# Mutating a nanobody against an Eisenbergiella response regulator

The starting design is a 124-residue nanobody with no well-defined position on its target, a response regulator from Eisenbergiella (possibly just one domain of it). All structures and binding effects described here are computed, and none has been measured.

Target sequence: MEVVIFYDKEAEWYKQCMSEPETDCRLYFRPWEKVYENEWLEEGGPSLAAVVVNGAAGMNCCHEIRKRSRGLPVLWVSDQEGFLAESRRIPVQEFWTQPVSCRLLKRIIQCMLAEYRKSRPSG

Starting nanobody: QVQLQESGGGLVQAGGSLRLSCATSTHTLSDYNMAWFRQAPGKEREFVAVLYTFGGLTDYANSVKNRFTISRDNAKNTVYLQMNSLKPEDTAVYYCAAFDRNRTLTKPSDLDNWGQGTQVTVSS

Folding the sequences together gives this model.
Amino acid sequence: MEVVIFYDKEAEWYKQCMSEPETDCRLYFRPWEKVYENEWLEEGGPSLAAVVVNGAAGMNCCHEIRKRSRGLPVLWVSDQEGFLAESRRIPVQEFWTQPVSCRLLKRIIQCMLAEYRKSRPSG
Amino acid sequence: QVQLQESGGGLVQAGGSLRLSCATSTHTLSDYNMAWFRQAPGKEREFVAVLYTFGGLTDYANSVKNRFTISRDNAKNTVYLQMNSLKPEDTAVYYCAAFDRNRTLTKPSDLDNWGQGTQVTVSS
Repeated sequence: MEVVIFYDKEAEWYKQCMSEPETDCRLYFRPWEKVYENEWLEEGGPSLAAVVVNGAAGMNCCHEIRKRSRGLPVLWVSDQEGFLAESRRIPVQEFWTQPVSCRLLKRIIQCMLAEYRKSRPSG
Repeated sequence: QVQLQESGGGLVQAGGSLRLSCATSTHTLSDYNMAWFRQAPGKEREFVAVLYTFGGLTDYANSVKNRFTISRDNAKNTVYLQMNSLKPEDTAVYYCAAFDRNRTLTKPSDLDNWGQGTQVTVSS
């Protein structure tokens, strides 16, 4: 399975620790601005999108993903608890606030992919 | 509003073990992320362990990793901290806290649901 991880400058460090042995899926890191491009949707697109992007840019990224894909599971990690209500309106499947360790981020993604498989028997 | 009660503290010799308990009669603890913090004299409260509702995920402070284990018994509505290989520097008042699911642990000053604390004293 493929996971796209959209990140900002503050989250770029995840690229180093998240590239460690990921046996059950492939992770693709993209600067969050790439959400507006078509590349990440090619070849059937990802099974999950993670948005690790602070502030309103994170919200805008999540809105763009939802606009382009109704069913794609979205994980949003933000620096602002105040976005919780908006996360439900978009919607995203999981909303978490920083700090999130690299280990915890991997585990959240793994749990979400497991839930996605259960809800998509033909897919 | 969650009324938490810690128990299980006491005096123990270095190398010993204790199990702390955190329970409530007012809420279902499996609906909350649960954490343990500790406060030594003259210091601020410091993170010890957290148990998230999502995926049953746990995390620990580096100083207690591989010695302490956080767990939950849903039937007893109780969260535990198993403390092994105790050291004098583990001496502190231990607090449990509850916070909203799908959030990471924030700083202690932002958490509103604390127990009263239980004293752990480790003699050398």

Residues are numbered sequentially along each chain, with no antibody scheme. Each mutant is made from, and compared with, the best design so far, called the template.

1. Once D59G is introduced, the predicted interaction with the target weakens. The mutation removes a carboxylate from CDR2 and frees the backbone. Either could matter, but neither version docks reliably enough to tell. The starting design remains the template.

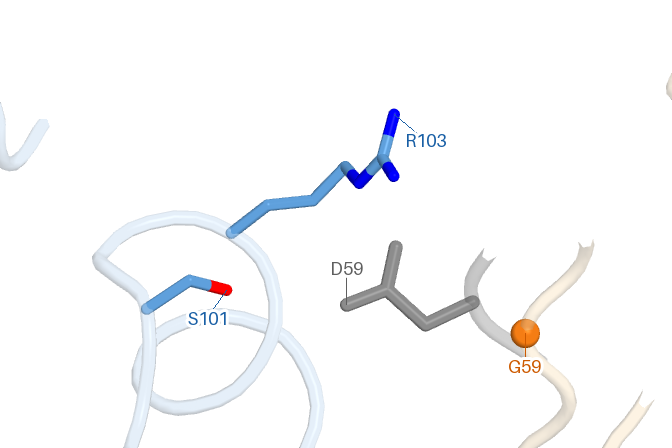
The binder's D59G beside target Ser101 and Arg103, with the old side chain gray, the new one orange and target residues blue, as in all the close-ups. Only one of the repeated predictions is pictured each time, with dashes for its possible hydrogen bonds; the discussion ignores those that don't recur across predictions.

2. R103Y is predicted to leave affinity about where it is. A positive CDR3 side chain becomes a neutral aromatic one, with the binder's placement uncertain both before and after. Arginine seems to offer no advantage over tyrosine at this stage, and the mutation is not kept.

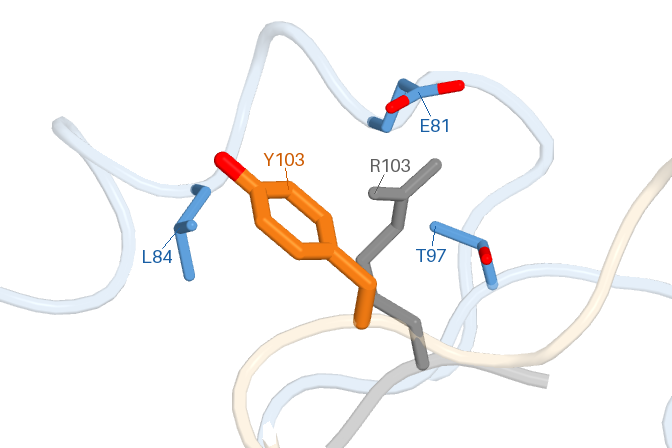
The binder's R103Y near target Glu81, Leu84 and Thr97.

3. With Y52N+D59E+T104N, the modelled hold on the target is looser. CDR2 loses an aromatic ring and has an acid lengthened, while CDR3 trades a hydroxyl for an amide. There are no trustworthy contacts to compare, and the loss cannot be assigned to any one mutation. All three are dropped.

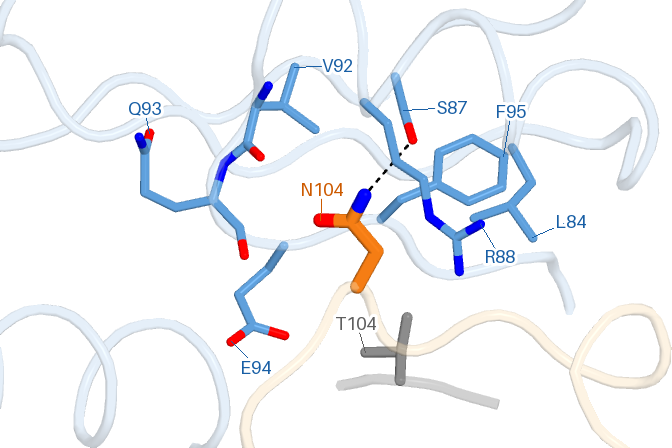
The binder's T104N near target Leu84, Arg88, Glu94 and Phe95, with the old binder laid onto the new pose.

4. Applied to the template, F54N disfavors predicted binding. A large hydrophobic ring in CDR2 gives way to a small polar amide. This may remove surface that could be buried against the target, though neither design settles into a clear complex. The binder keeps Phe54.

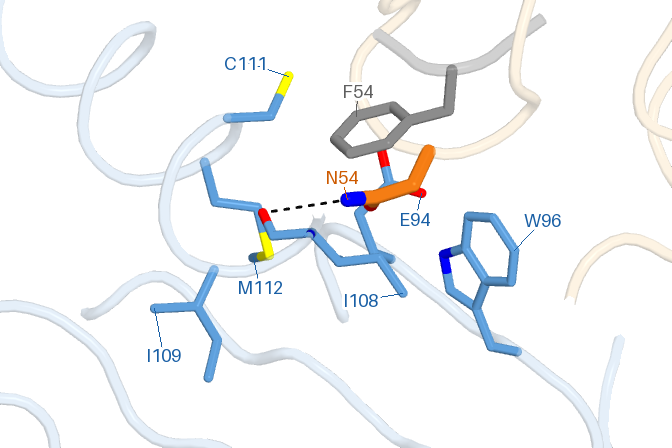
The binder's F54N among target Glu94, Trp96, Ile108, Cys111 and Met112.

5. The L105A mutant is expected to gain affinity. The binder now takes up a definite position, yet its Ala105, in CDR3, makes no lasting contact with the target. The benefit is presumably indirect, perhaps a change in how the loop sits. This mutant becomes the template.

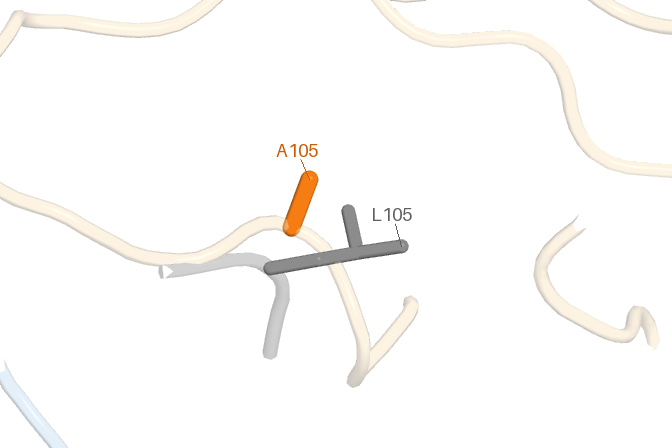
The binder's L105A, with no target residue close enough to draw.

6. Upon L57I+T106P, the complex is predicted to form more readily. In CDR2, Leu57 lies against the target's helical residues Leu104, Arg107, Ile108 and Cys111, and isoleucine keeps all but Leu104. In CDR3, Thr106 rests on target Pro99, whereas proline has no steady partner. Elsewhere, binder Phe54 picks up target Met112, and binder Asp59 loses its hydrogen bond to target Ser101. CDR2 may be seating better on the hydrophobic helix face, but neither mutation can be credited alone. Both are carried forward.

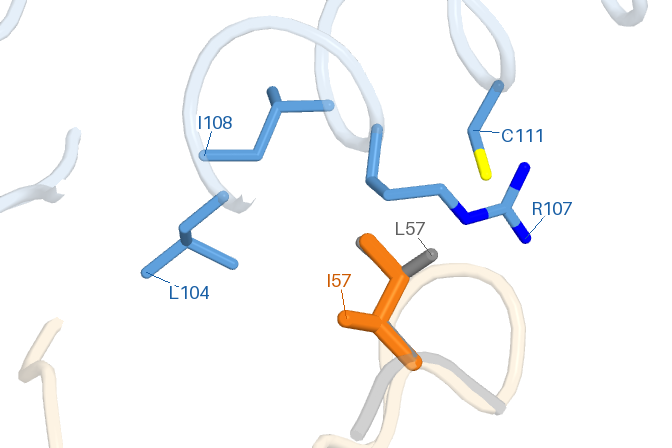
The binder's L57I against target Leu104, Arg107, Ile108 and Cys111.

7. With T104S in place, the computed interaction persists essentially unaltered. The binder's Thr104, in CDR3, touches target Trp96 and hydrogen-bonds to the backbone of target Thr97 and Pro99. Serine, lacking the methyl, gives up the tryptophan contact but keeps the hydrogen bonds, which suggests that the hydroxyl is the useful part. The template retains threonine.

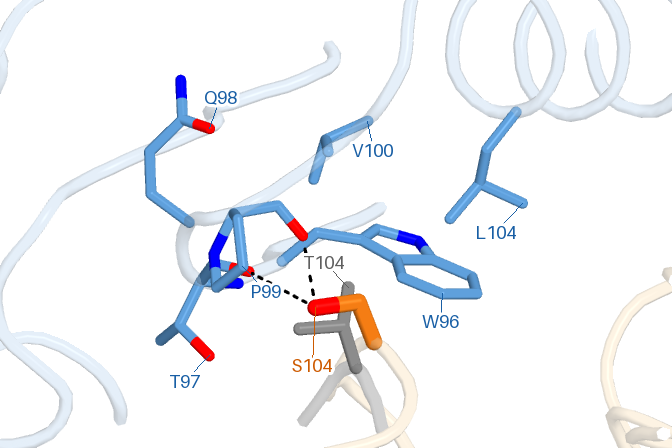
The binder's T104S beside target Trp96, Thr97 and Pro99.

8. P106L, compared with the template, is predicted to enhance affinity. Neither proline nor leucine at this CDR3 position engages the target consistently, so the contacts do not explain the gain. Releasing proline's backbone constraint is one possibility. Leu106 stays in the binder.

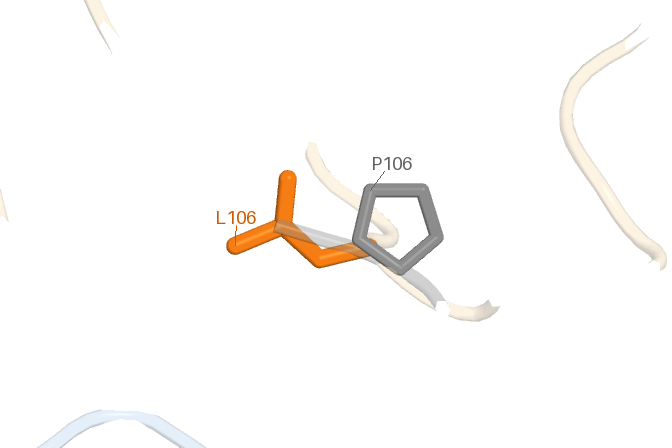
The binder's P106L, with no target residue within drawing range.

9. The mutation is F99I, and the predicted hold on the target is tighter. This residue lies near the start of CDR3 and has no persistent target contact in either form. The smaller, branched side chain might alter the loop's own packing, but that is conjecture. The mutant becomes the template.

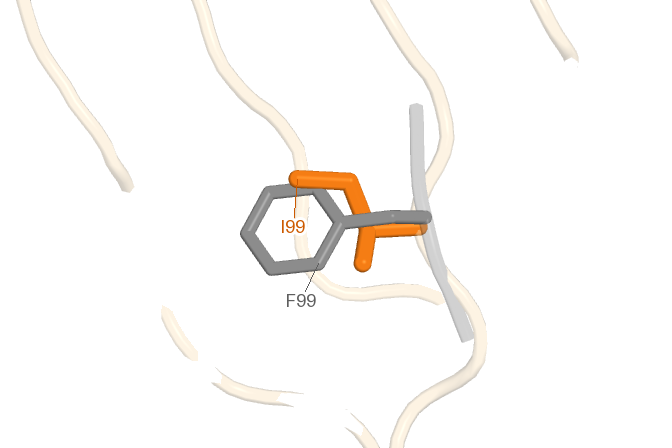
The binder's F99I, with no target residue near enough to show.

10. Applied to the present template, F54N strongly disfavors modelled binding. This time the ring's surroundings are clear: binder Phe54 nestles between target Glu94 and Trp96 on a strand and Ile108, Cys111 and Met112 on a helix. With asparagine, the binder no longer docks convincingly. A small amide probably cannot fill this largely hydrophobic site or repay the cost of shedding its water. Phenylalanine is retained.

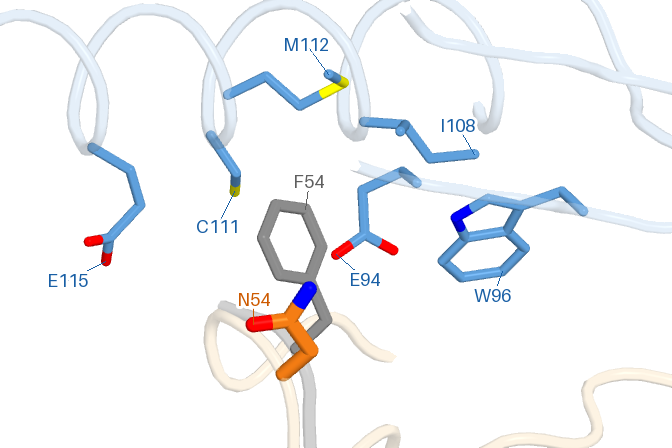
The binder's F54N, laid onto the earlier design's pose, among target Glu94, Trp96, Ile108, Cys111 and Met112.

11. The G55A mutant is expected to lose a great deal of affinity. Gly55, in CDR2, only grazes target Arg107 and Cys111, yet adding a methyl leaves the binder without a reliable placement. There may be no room beside the helix, or the turn may need backbone angles that suit glycine. The template is unchanged.

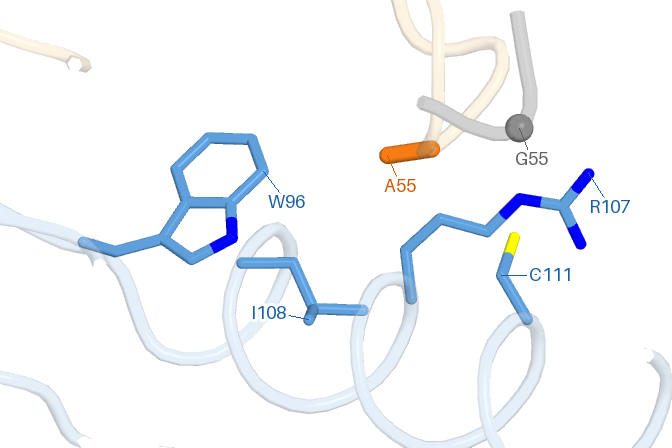
The binder's G55A near target Trp96, Arg107, Ile108 and Cys111.

12. Upon I57E, the modelled complex forms far less readily. Binder Ile57 covers target Arg107, Ile108 and Cys111, and with glutamate the defined binding mode disappears. An acid might look like a good partner for that arginine, but it would likely bury charge against the neighboring nonpolar side chains. The mutation is discarded.

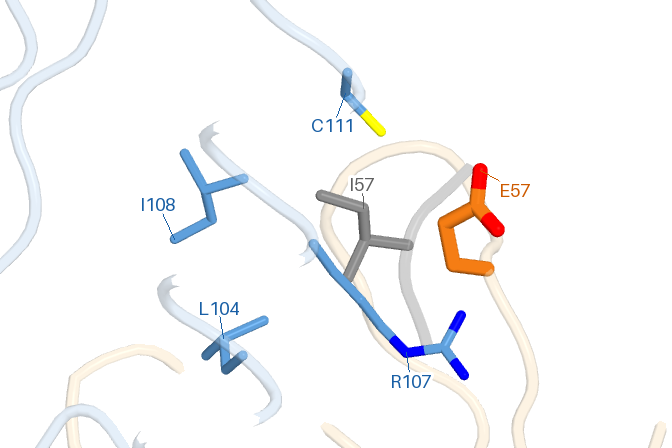
The binder's I57E beside target Leu104, Arg107, Ile108 and Cys111.

13. Once I57M is introduced, the predicted interaction weakens sharply. Methionine keeps target Arg107 and Ile108, loses Cys111 and reaches Trp96 and Leu104, while binder Asn102 loses its hydrogen bond to target Arg88. Hydrophobicity alone is apparently not enough. A compact, branched side chain may fit this helix better than a long, flexible one. The binder keeps Ile57.

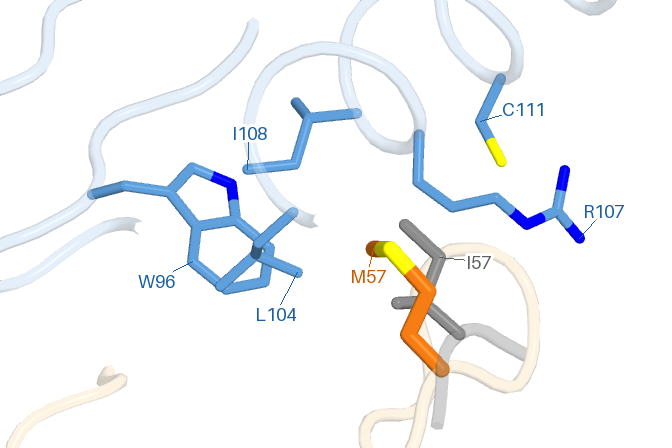
The binder's I57M among target Trp96, Leu104, Arg107, Ile108 and Cys111.

14. T104I is predicted to reduce affinity greatly. Isoleucine maintains the contact with target Trp96 and adds Phe95, but cannot make threonine's hydrogen bond to the backbone of target Thr97. Together with the tolerated serine, this argues that polar bonding matters more here than extra nonpolar surface. The mutation is not kept.

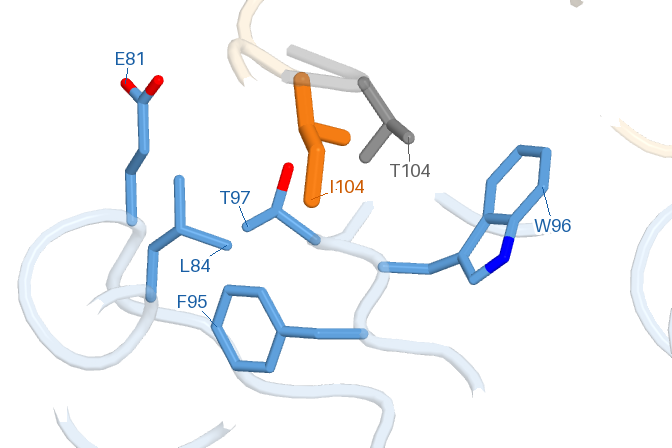
The binder's T104I near target Phe95, Trp96 and Thr97.

15. With T104E, the computed hold on the target is tighter. The binder shifts, and its residue 104 leaves target Trp96 and Thr97 to hydrogen-bond with the backbone and side chain of target Ser101 and lie against target Leu104. Binder Tyr52 and Ile57 also meet that leucine, and the backbone of binder Thr58 hydrogen-bonds to target Arg107. Binder Asn102 parts from target Arg88, and binder Asp110 is no longer near the like charge of target Glu81. Glutamate seems to supply a different polar anchor, though the gain may be spread across the rearranged interface. This is the new template.

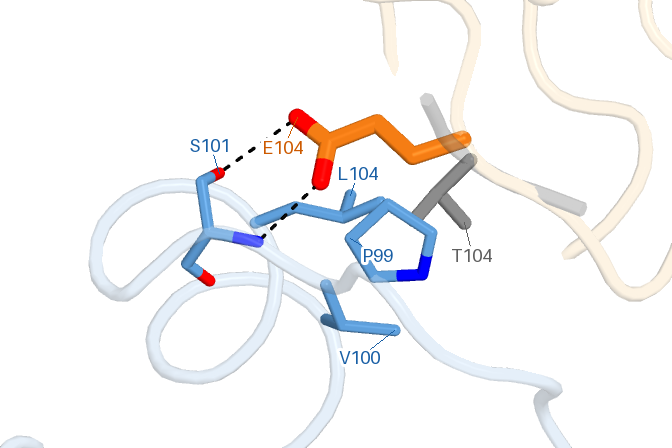
The binder's T104E near target Pro99, Val100, Ser101 and Leu104, with the old binder laid onto the new pose.

16. Applied together, R103K+A105L+P108E favor predicted binding. All three lie in CDR3. Binder Arg103 only brushes target Glu81, Trp96 and Thr97, whereas lysine forms a salt bridge with Glu81. Binder positions 105 and 108 have no stable target contacts before or after. Binder Arg101 gains a salt bridge to target Glu94, binder Leu106 settles on target Pro99, and binder Lys65 is no longer close to the similarly charged target Arg103. Better charge pairing is a plausible cause, but no mutation is isolated, and the return of leucine at 105 could be helpful or merely tolerated. All three are carried forward.

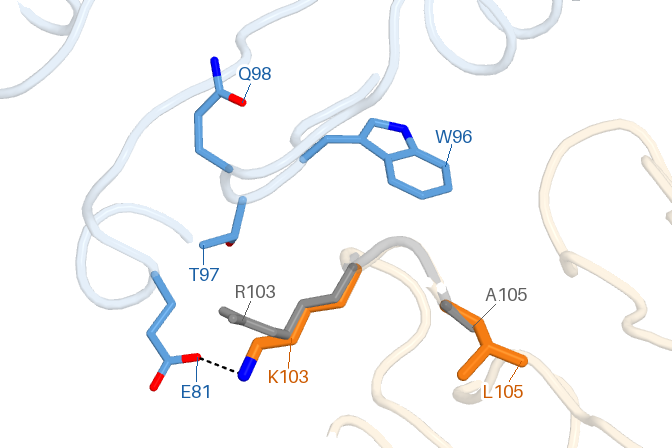
The binder's R103K+A105L, with target Glu81, Trp96, Thr97 and Gln98.

17. The D59S+E104Y mutant is expected to lose much of its affinity. In the template, Asp59 of CDR2 forms a salt bridge with target Arg103, and Glu104 of CDR3 grips target Ser101 while resting on target Leu104. Without these carboxylates, the binder has no dependable position. Serine cannot supply the charge, and tyrosine is probably ill-shaped for glutamate's hydrogen bonds, but their shares of the loss are unknown. Neither is kept.

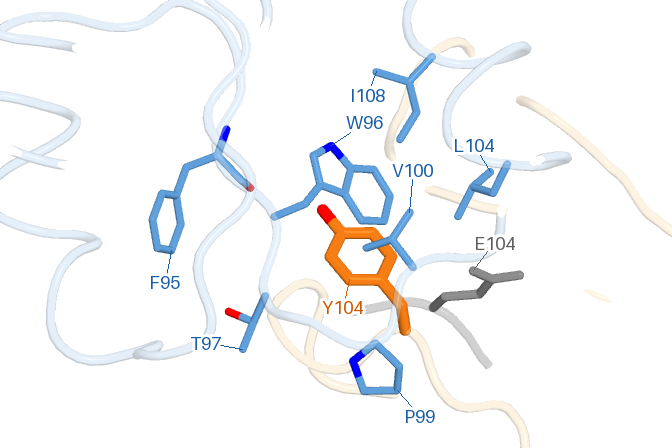
The binder's E104Y, laid onto the earlier design's pose, near target Trp96, Pro99, Val100 and Leu104.

The best design overall is mutant 16, which differs from the start by L57I+F99I+R103K+T104E+T106L+P108E. It is predicted to bind far better than the starting nanobody, through a confidently modelled interface.

Final sequence: QVQLQESGGGLVQAGGSLRLSCATSTHTLSDYNMAWFRQAPGKEREFVAVLYTFGGITDYANSVKNRFTISRDNAKNTVYLQMNSLKPEDTAVYYCAAIDRNKELLKESDLDNWGQGTQVTVSS

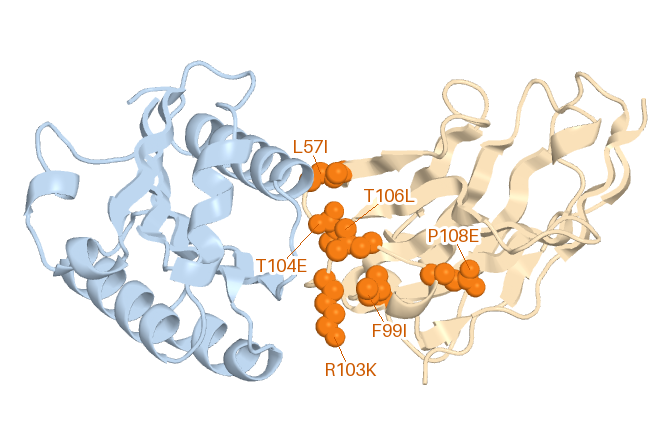
The whole final complex, with the target pale blue, the binder pale orange and side chains that differ from the start as orange spheres.

The predictions favor a binder that covers the target's hydrophobic helix face and adjoining strand with CDR2. That calls for a large nonpolar ring at binder position 54 against target Ile108, Cys111 and Met112, glycine at 55, and a branched hydrophobic residue at 57, with binder Tyr52 lying on target Trp96 and Leu104.

Around this core, they favor matched polar groups. Binder Asp59 pairs with target Arg103, binder Arg101 and Lys103 pair with target Glu94 and Glu81, and binder Asn102 bonds to the target backbone at Phe95 and Thr97. Binder position 104 appears to need a hydrogen-bonding side chain, and glutamate reaching target Ser101 does best of those tried. The binder's Ile99 and Leu106 are also favored, although direct contacts do not account for their gains.

The changes to avoid, on these predictions, are a small polar residue at binder position 54, even a methyl at 55, an acid or a long flexible chain at 57, loss of the acid at 59, and a purely hydrophobic side chain at 104.